# Minibinder substitutions against an Afipia DUF2019 protein

The most distinctive residue of this site was a tryptophan in a loop, on an otherwise largely helical surface rich in methionines and aromatic rings. It belonged to the target, a DUF2019 domain-containing protein from Afipia carboxidovorans.

Target sequence: MNALQNMTVEELVQLFSEITAKQGDALRHYKIQQYKKLFAQMMGVANELKSRPGDQRRALMVLYEHPLPKVRLMAAHMTLALAYPAARAVIQNIVDKKEWPFAGDAGMTLDNLDSGFYKPT

Starting 65-residue minibinder: MTEAEKRFFAFLEKKNLEAKQLDDGIFLIRSLDTGEEAVFAPSPLMPPEKMSKKINYRWSGWKKN

Here is the predicted structure of the unmutated complex.
Amino acid sequence: MNALQNMTVEELVQLFSEITAKQGDALRHYKIQQYKKLFAQMMGVANELKSRPGDQRRALMVLYEHPLPKVRLMAAHMTLALAYPAARAVIQNIVDKKEWPFAGDAGMTLDNLDSGFYKPT
Amino acid sequence: MTEAEKRFFAFLEKKNLEAKQLDDGIFLIRSLDTGEEAVFAPSPLMPPEKMSKKINYRWSGWKKN
């Protein structure tokens, strides 16, 4: 189904938030195969946004205040190349609030950004 | 050992965690301090390299009690 191409940026942002919320639930309940499918779906949405003129992933910044840390973390990952200070602050906040288990992923993300191992595109 | 594996092991050491691989890039981690467990899937967006199969880091296989 080629539905992503027909969706507005606002609709894609909403879909991104739904997918990443389900990722958090899948990990919490040990649903590994479901998580892998959701990750692929998330990348599909992110890549559609990236392909649009001006790189529309910046629209994901509205998710920085989402109540679920998995949603905030993935939105930050997708926008690091576009709005590094703001995206980094979101990741740092997850660490500072000790939002386990995502605080661990966030901490590793910061270490890899600082070392240059992780180069967002 | 890949660069991604080295960095993951360094992270685990830093946070006093052990890990058992459940699937490609997906781990069960356990705090050596508290015994708390979680499924951990470090973002493949960070490490450009695929991690080796059957990666365990300090995993004892036993829970306290």

Every structure and binding outcome here came from computation, with no experiments behind it.

## Design 1: F11Q and F40H

Versus the starting design, the F11Q/F40H variant was predicted to be the weaker binder. The binder's Phe11, in helix 1, had rested against target Gly104 and Met108, and its Phe40, in strand 3, against Gly104 and Asp105. A helical glycine leaves room for a ring to lie close, and more polar replacements may have covered it poorly. The variant could not be placed reliably.

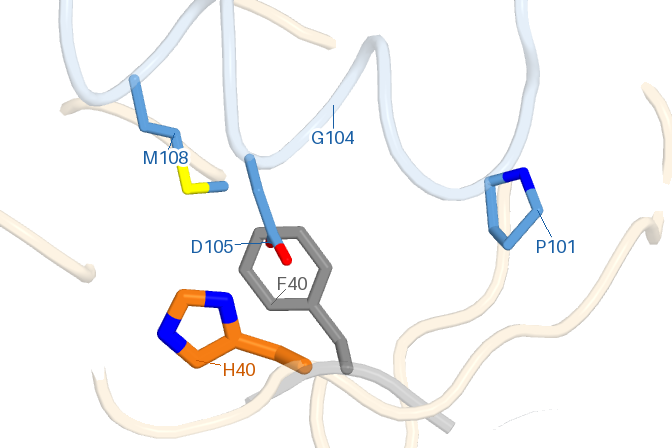
F40H near target Pro101, Gly104, Asp105 and Met108, with the old side chain gray, the new one orange and target residues blue. Throughout, dashed lines are the polar contacts of just the one model drawn; the discussion ignores those that don't recur across predictions.

## Design 2: R7A and L45S

The R7A/L45S variant was expected to bind less tightly than the running best. Binder Arg7 had hydrogen-bonded to target Ser115 and leaned on Phe117, whereas alanine only grazed Asn112. In the binder's loop, Leu45 had met target Met43, His77 and Met78; serine lay against Thr109 and Tyr118 instead. New loop contacts with target Tyr35 and His77 apparently did not make up for shortening both side chains.

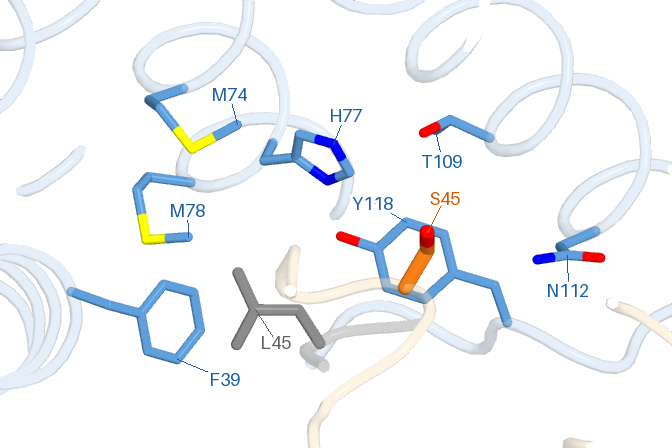
L45S with target residues including His77, Met78, Thr109 and Tyr118.

## Design 3: F8Y and M46R

F8Y with M46R yielded a binder with a looser modelled grip than the running best. Either ring at binder position 8 touched target Met108. Binder Met46, however, had nestled against target Met108, Thr109 and Tyr118, and arginine found no lasting partner. A charge probably suited that largely nonpolar patch badly, though the added hydroxyl at position 8 may also have cost something.

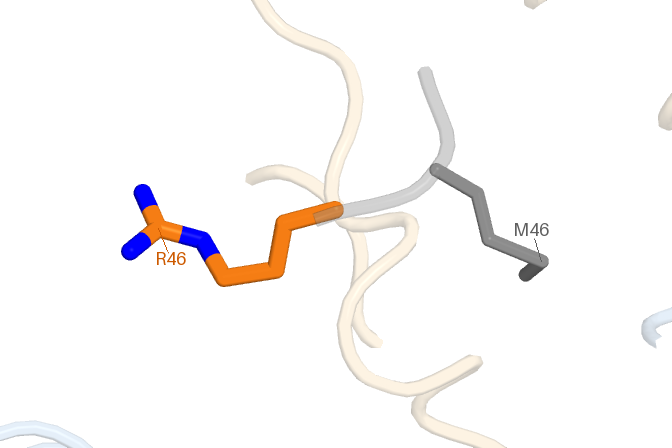
M46R, with the old binder laid onto the new pose and no target residue near enough to draw.

## Design 4: F11V and I26M

Against the running best, F11V/I26M was computed to be a far weaker binder. Valine removed the ring covering target Gly104 and Met108. Methionine put a flexible chain in strand 2, where the binder's branched Ile26 had fitted against target Ile32, Tyr35 and Lys36. Disturbing both patches could explain the large drop, but no dependable pose emerged to show how.

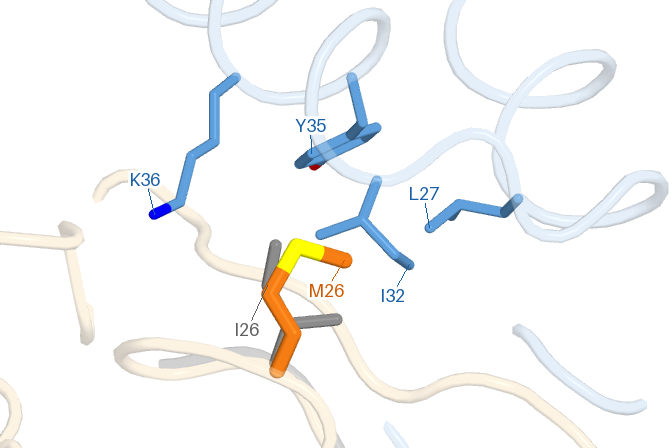
I26M beside target Leu27, Ile32, Tyr35 and Lys36.

## Design 5: R7H and P44S

The R7H/P44S variant was predicted to bind more tightly and became the running best. Binder His7 stayed on target Phe117 and hydrogen-bonded to Asn112 in place of Ser115. Binder Pro44 had touched target Phe39, while serine sat against Thr109 and Tyr118 and also bonded to Asn112.

Next door, binder Ser43 gained contact with target Met74 and hydrogen bonds to Asp105, through both backbone and side chain. Removing proline plausibly let the loop settle differently, although neither substitution was tested separately.

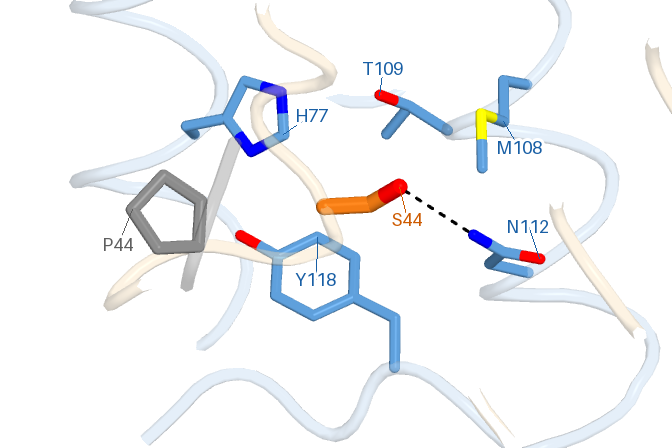
P44S, with the old binder laid onto the new pose, among target His77, Met108, Thr109, Asn112 and Tyr118.

## Design 6: L17A and L28F

L17A with L28F gave a binder expected to grip less firmly than the running best. Alanine gave up binder Leu17's light touch on target Trp100, while phenylalanine kept Leu28's contact with target Tyr30. Binder His7 also lost its bond to target Asn112. Since both substitutions lay in the binder's strands, altered packing there may have shifted its helix.

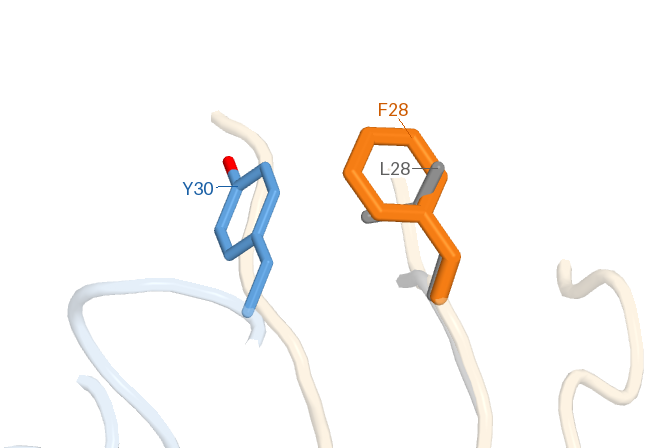
L28F next to target Tyr30.

## Design 7: A4R and P42N

Versus the running best, A4R/P42N was the weaker binder in the prediction. Binder position 4 touched target Phe117 as either alanine or arginine. Binder Pro42 had sat against target Met108, but asparagine only skimmed Asp105, Met108 and Asn112. The binder also lost Leu45's contact with target Met108 and His7's bond to Asn112, suggesting that this proline helped organize its surroundings.

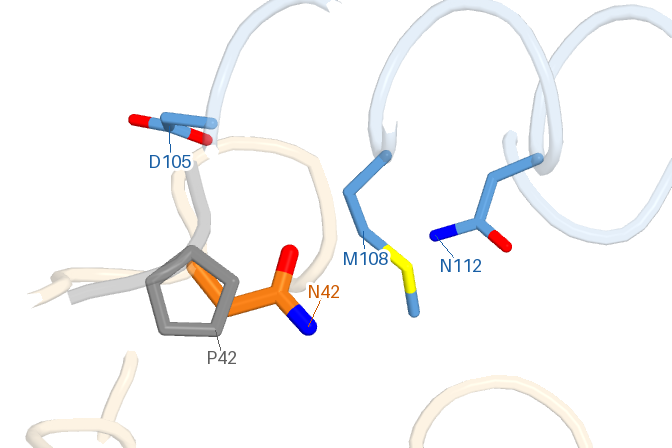
P42N near target Asp105, Met108 and Asn112.

## Design 8: F8Y and L28I

The F8Y/L28I variant was modelled as binding far less tightly than the running best. Binder positions 8 and 28 still met target Met108 and Tyr30, respectively, and binder Phe11 even added target Gly107. The contacts did not explain so large a loss.

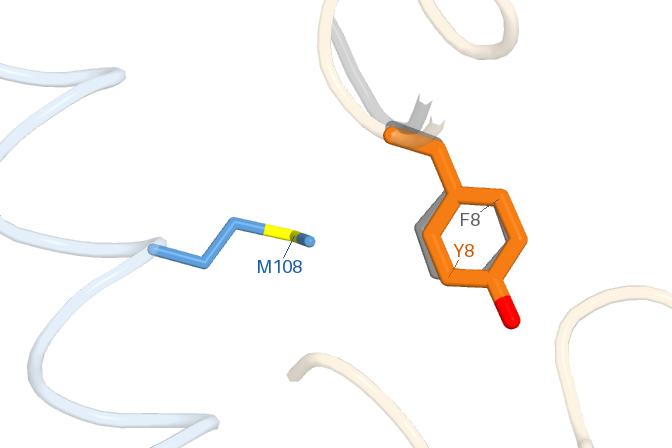
F8Y beside target Met108.

## Design 9: S43L and S44Y

S43L with S44Y produced a weaker predicted grip than the running best. Binder Tyr44 kept the bond to target Asn112 and additionally reached His77 and Phe117. Binder Leu43 touched target Phe39 and His77 but lacked serine's hydrogen bonds to Asp105. The extra bulk may have been a poor trade for satisfying that carboxylate.

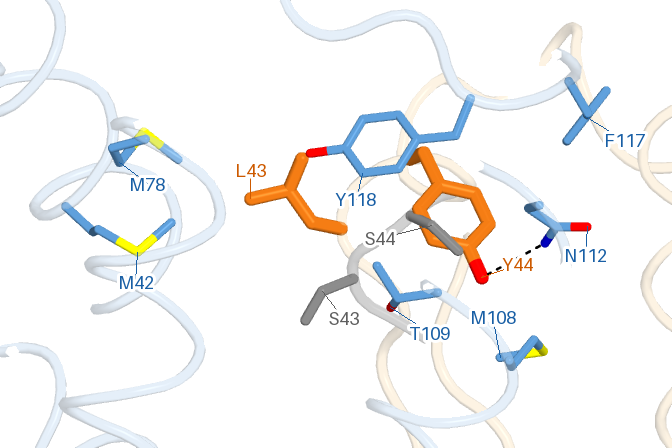
S44Y and S43L with target residues including Thr109, Asn112, Phe117 and Tyr118.

## Design 10: L45F and P47G

Versus the running best, L45F/P47G was computed to be the stronger binder, and both substitutions were carried forward. Binder Phe45 met target Met108 and Phe117 as leucine had, now offering an aromatic face to a sulfur-bearing chain and another ring. Binder Pro47 had made no stable contact, and glycine only brushed target Phe39.

Meanwhile, binder Met46 left target Phe39 for Met43, Met78 and Tyr118. Glycine's flexibility, the larger ring or both may have allowed that move.

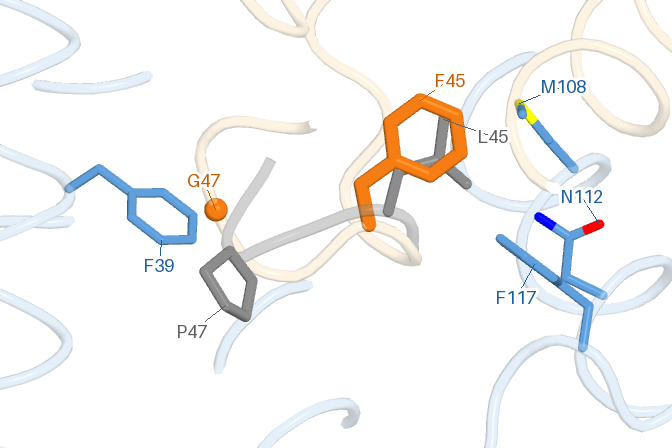
L45F and P47G with target Phe39, Met108, Asn112 and Phe117.

## Design 11: D23W and P42N

The D23W/P42N variant was expected to bind much less tightly than the running best. Binder Asp23, in strand 1, had touched target Ile32, hydrogen-bonded to Gln33 and formed a salt bridge with Lys36. Tryptophan swapped that charge for bulk, while asparagine again replaced the proline facing target Met108. With no trustworthy pose, the damage could not be apportioned.

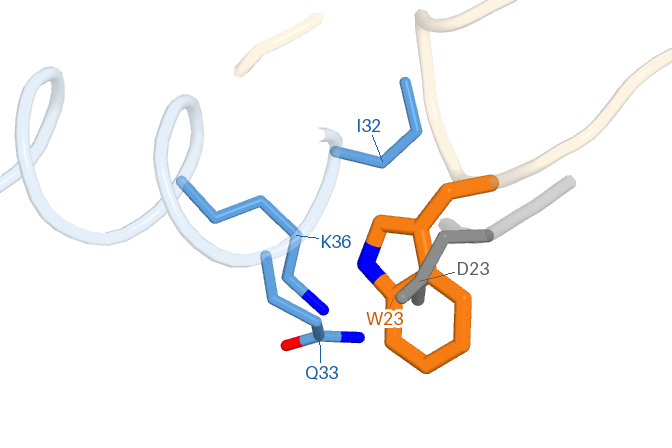
D23W near target Ile32, Gln33 and Lys36.

## Design 12: P42V and F45D

P42V with F45D yielded a binder predicted to grip far less firmly than the running best. Both original side chains had covered target Met108, with binder Phe45 also meeting target Phe117. No reliable placement was found. Burying aspartate on that greasy surface would probably be costly, and losing proline may have loosened the loop too.

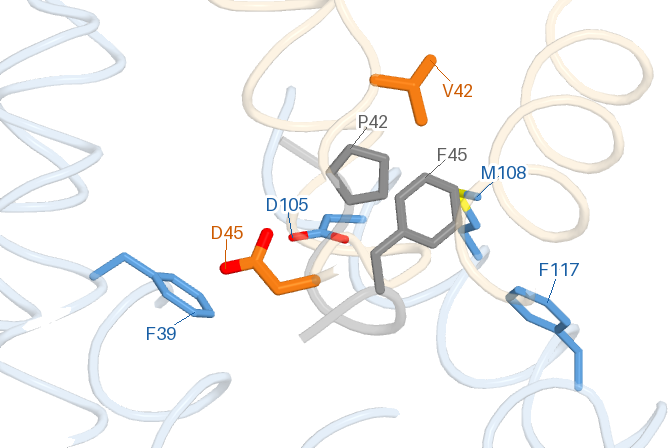
P42V and F45D, laid onto the earlier design's pose, with target Phe39, Asp105, Met108 and Phe117.

## Design 13: D23Y and E36K

D23Y/E36K was modelled as about as good a binder as the running best, which stayed in place. Binder Tyr23 lost the salt bridge and the bond to target Gln33, but still touched Ile32 and hydrogen-bonded to Lys36. Binder Lys36 lay against target Trp100, which glutamate had hardly reached. Either the salt bridge was dispensable or the substitutions offset each other.

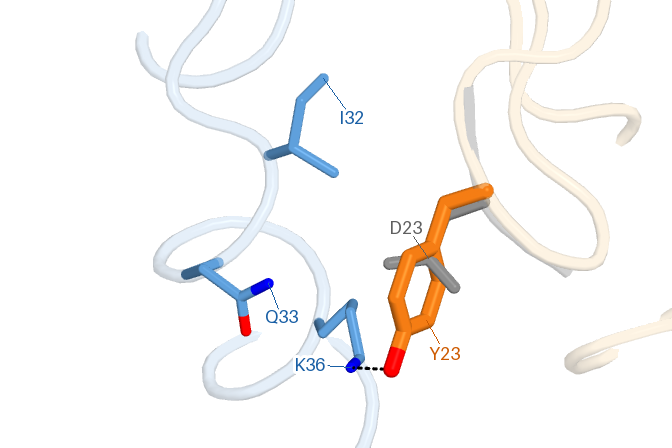
D23Y beside target Ile32, Gln33 and Lys36.

## Design 14: I29R and E37R

The I29R/E37R variant was computed to bind far less tightly than the running best. Binder position 29 still touched target Trp100, but position 37 lost its faint contacts with Tyr30 and Trp100, and binder Ala38 came off target Pro101. Arginines on neighboring strands may have crowded or repelled each other, unsettling the sheet.

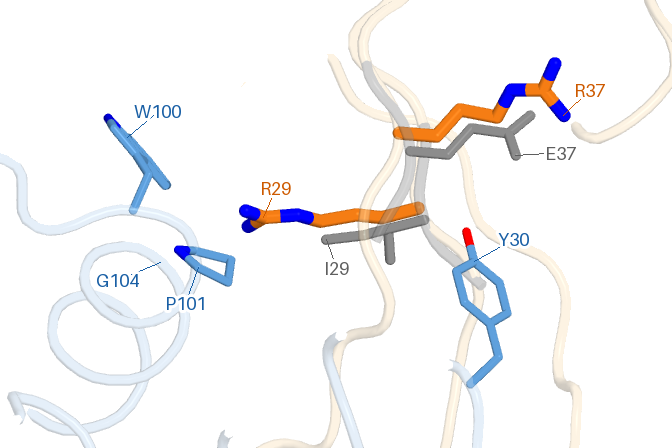
I29R and E37R with target Tyr30, Trp100, Pro101 and Gly104.

## Design 15: E36Q and K63Q

E36Q with K63Q gave a firmer predicted grip, making this the running best. Binder Gln36, in strand 3, settled against target Trp100, where glutamate had made only glancing contact. A neutral amide is probably easier than a carboxylate to strip of water beside an indole. Binder position 63 had no persistent target contact before or after, though an indirect contribution remained possible.

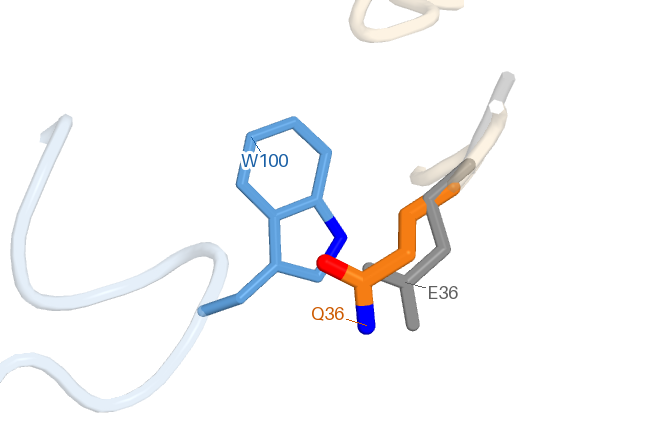
E36Q next to target Trp100.

## Design 16: L22W and S44E

Versus the running best, L22W/S44E was predicted to be much the weaker binder. Binder Leu22 had only grazed target Ile32, while binder Ser44 had fitted against target Thr109 and Tyr118 and bonded to Asn112. A longer, charged side chain may have disrupted that fit, or tryptophan may have crowded strand 1; the pose was too uncertain to tell.

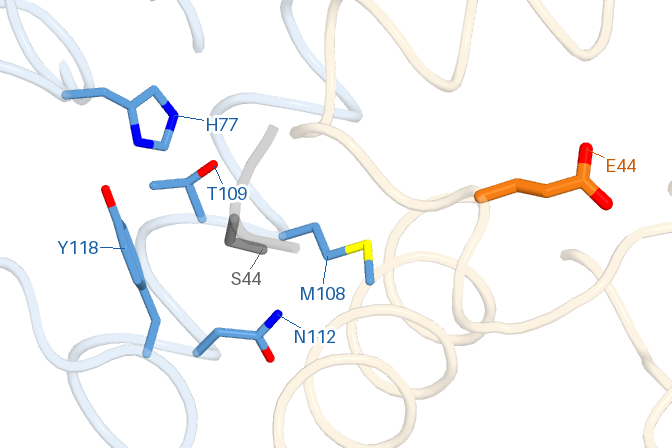
S44E, laid onto the earlier design's pose, among target His77, Met108, Thr109, Asn112 and Tyr118.

## The final design and what the predictions favored

Design 15 was the overall best, carrying R7H, E36Q, P44S, L45F, P47G and K63Q. Its predicted binding was far better than the start's, and its interface was modelled with confidence.

Final sequence: MTEAEKHFFAFLEKKNLEAKQLDDGIFLIRSLDTGQEAVFAPSSFMGPEKMSKKINYRWSGWQKN

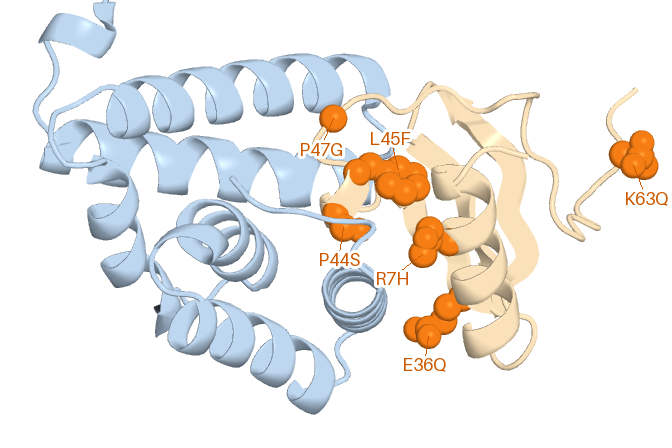
The whole final complex, with the target pale blue, the binder pale orange and side chains that differ from the start as orange spheres.

Substitutions always came in pairs, so preferences at single positions remained inferences. The predictions favored nonpolar cover over target Gly104, Met108 and Phe117, supplied by binder Phe8, Phe11, Phe40, Pro42 and Phe45. They also favored binder Met46 against target Met43 and Met78, and binder Ile26 and Leu28 along the target's Tyr30 to Lys36 stretch.

The preferred polar partners were small serines at binder positions 43 and 44, bonding to target Asp105 and Asn112, with binder His7 sharing the latter. Around target Trp100, the best arrangement used binder Leu17, Ile29, Ala38 and neutral Gln36. At binder position 23, aspartate or tyrosine could partner target Lys36.

The predictions argued against variants that put charges at binder positions 44 to 46, bulk at 43 and 44, or arginines at 29 and 37, and against those replacing Pro42, Leu28 or the phenylalanines at 8, 11 and 40.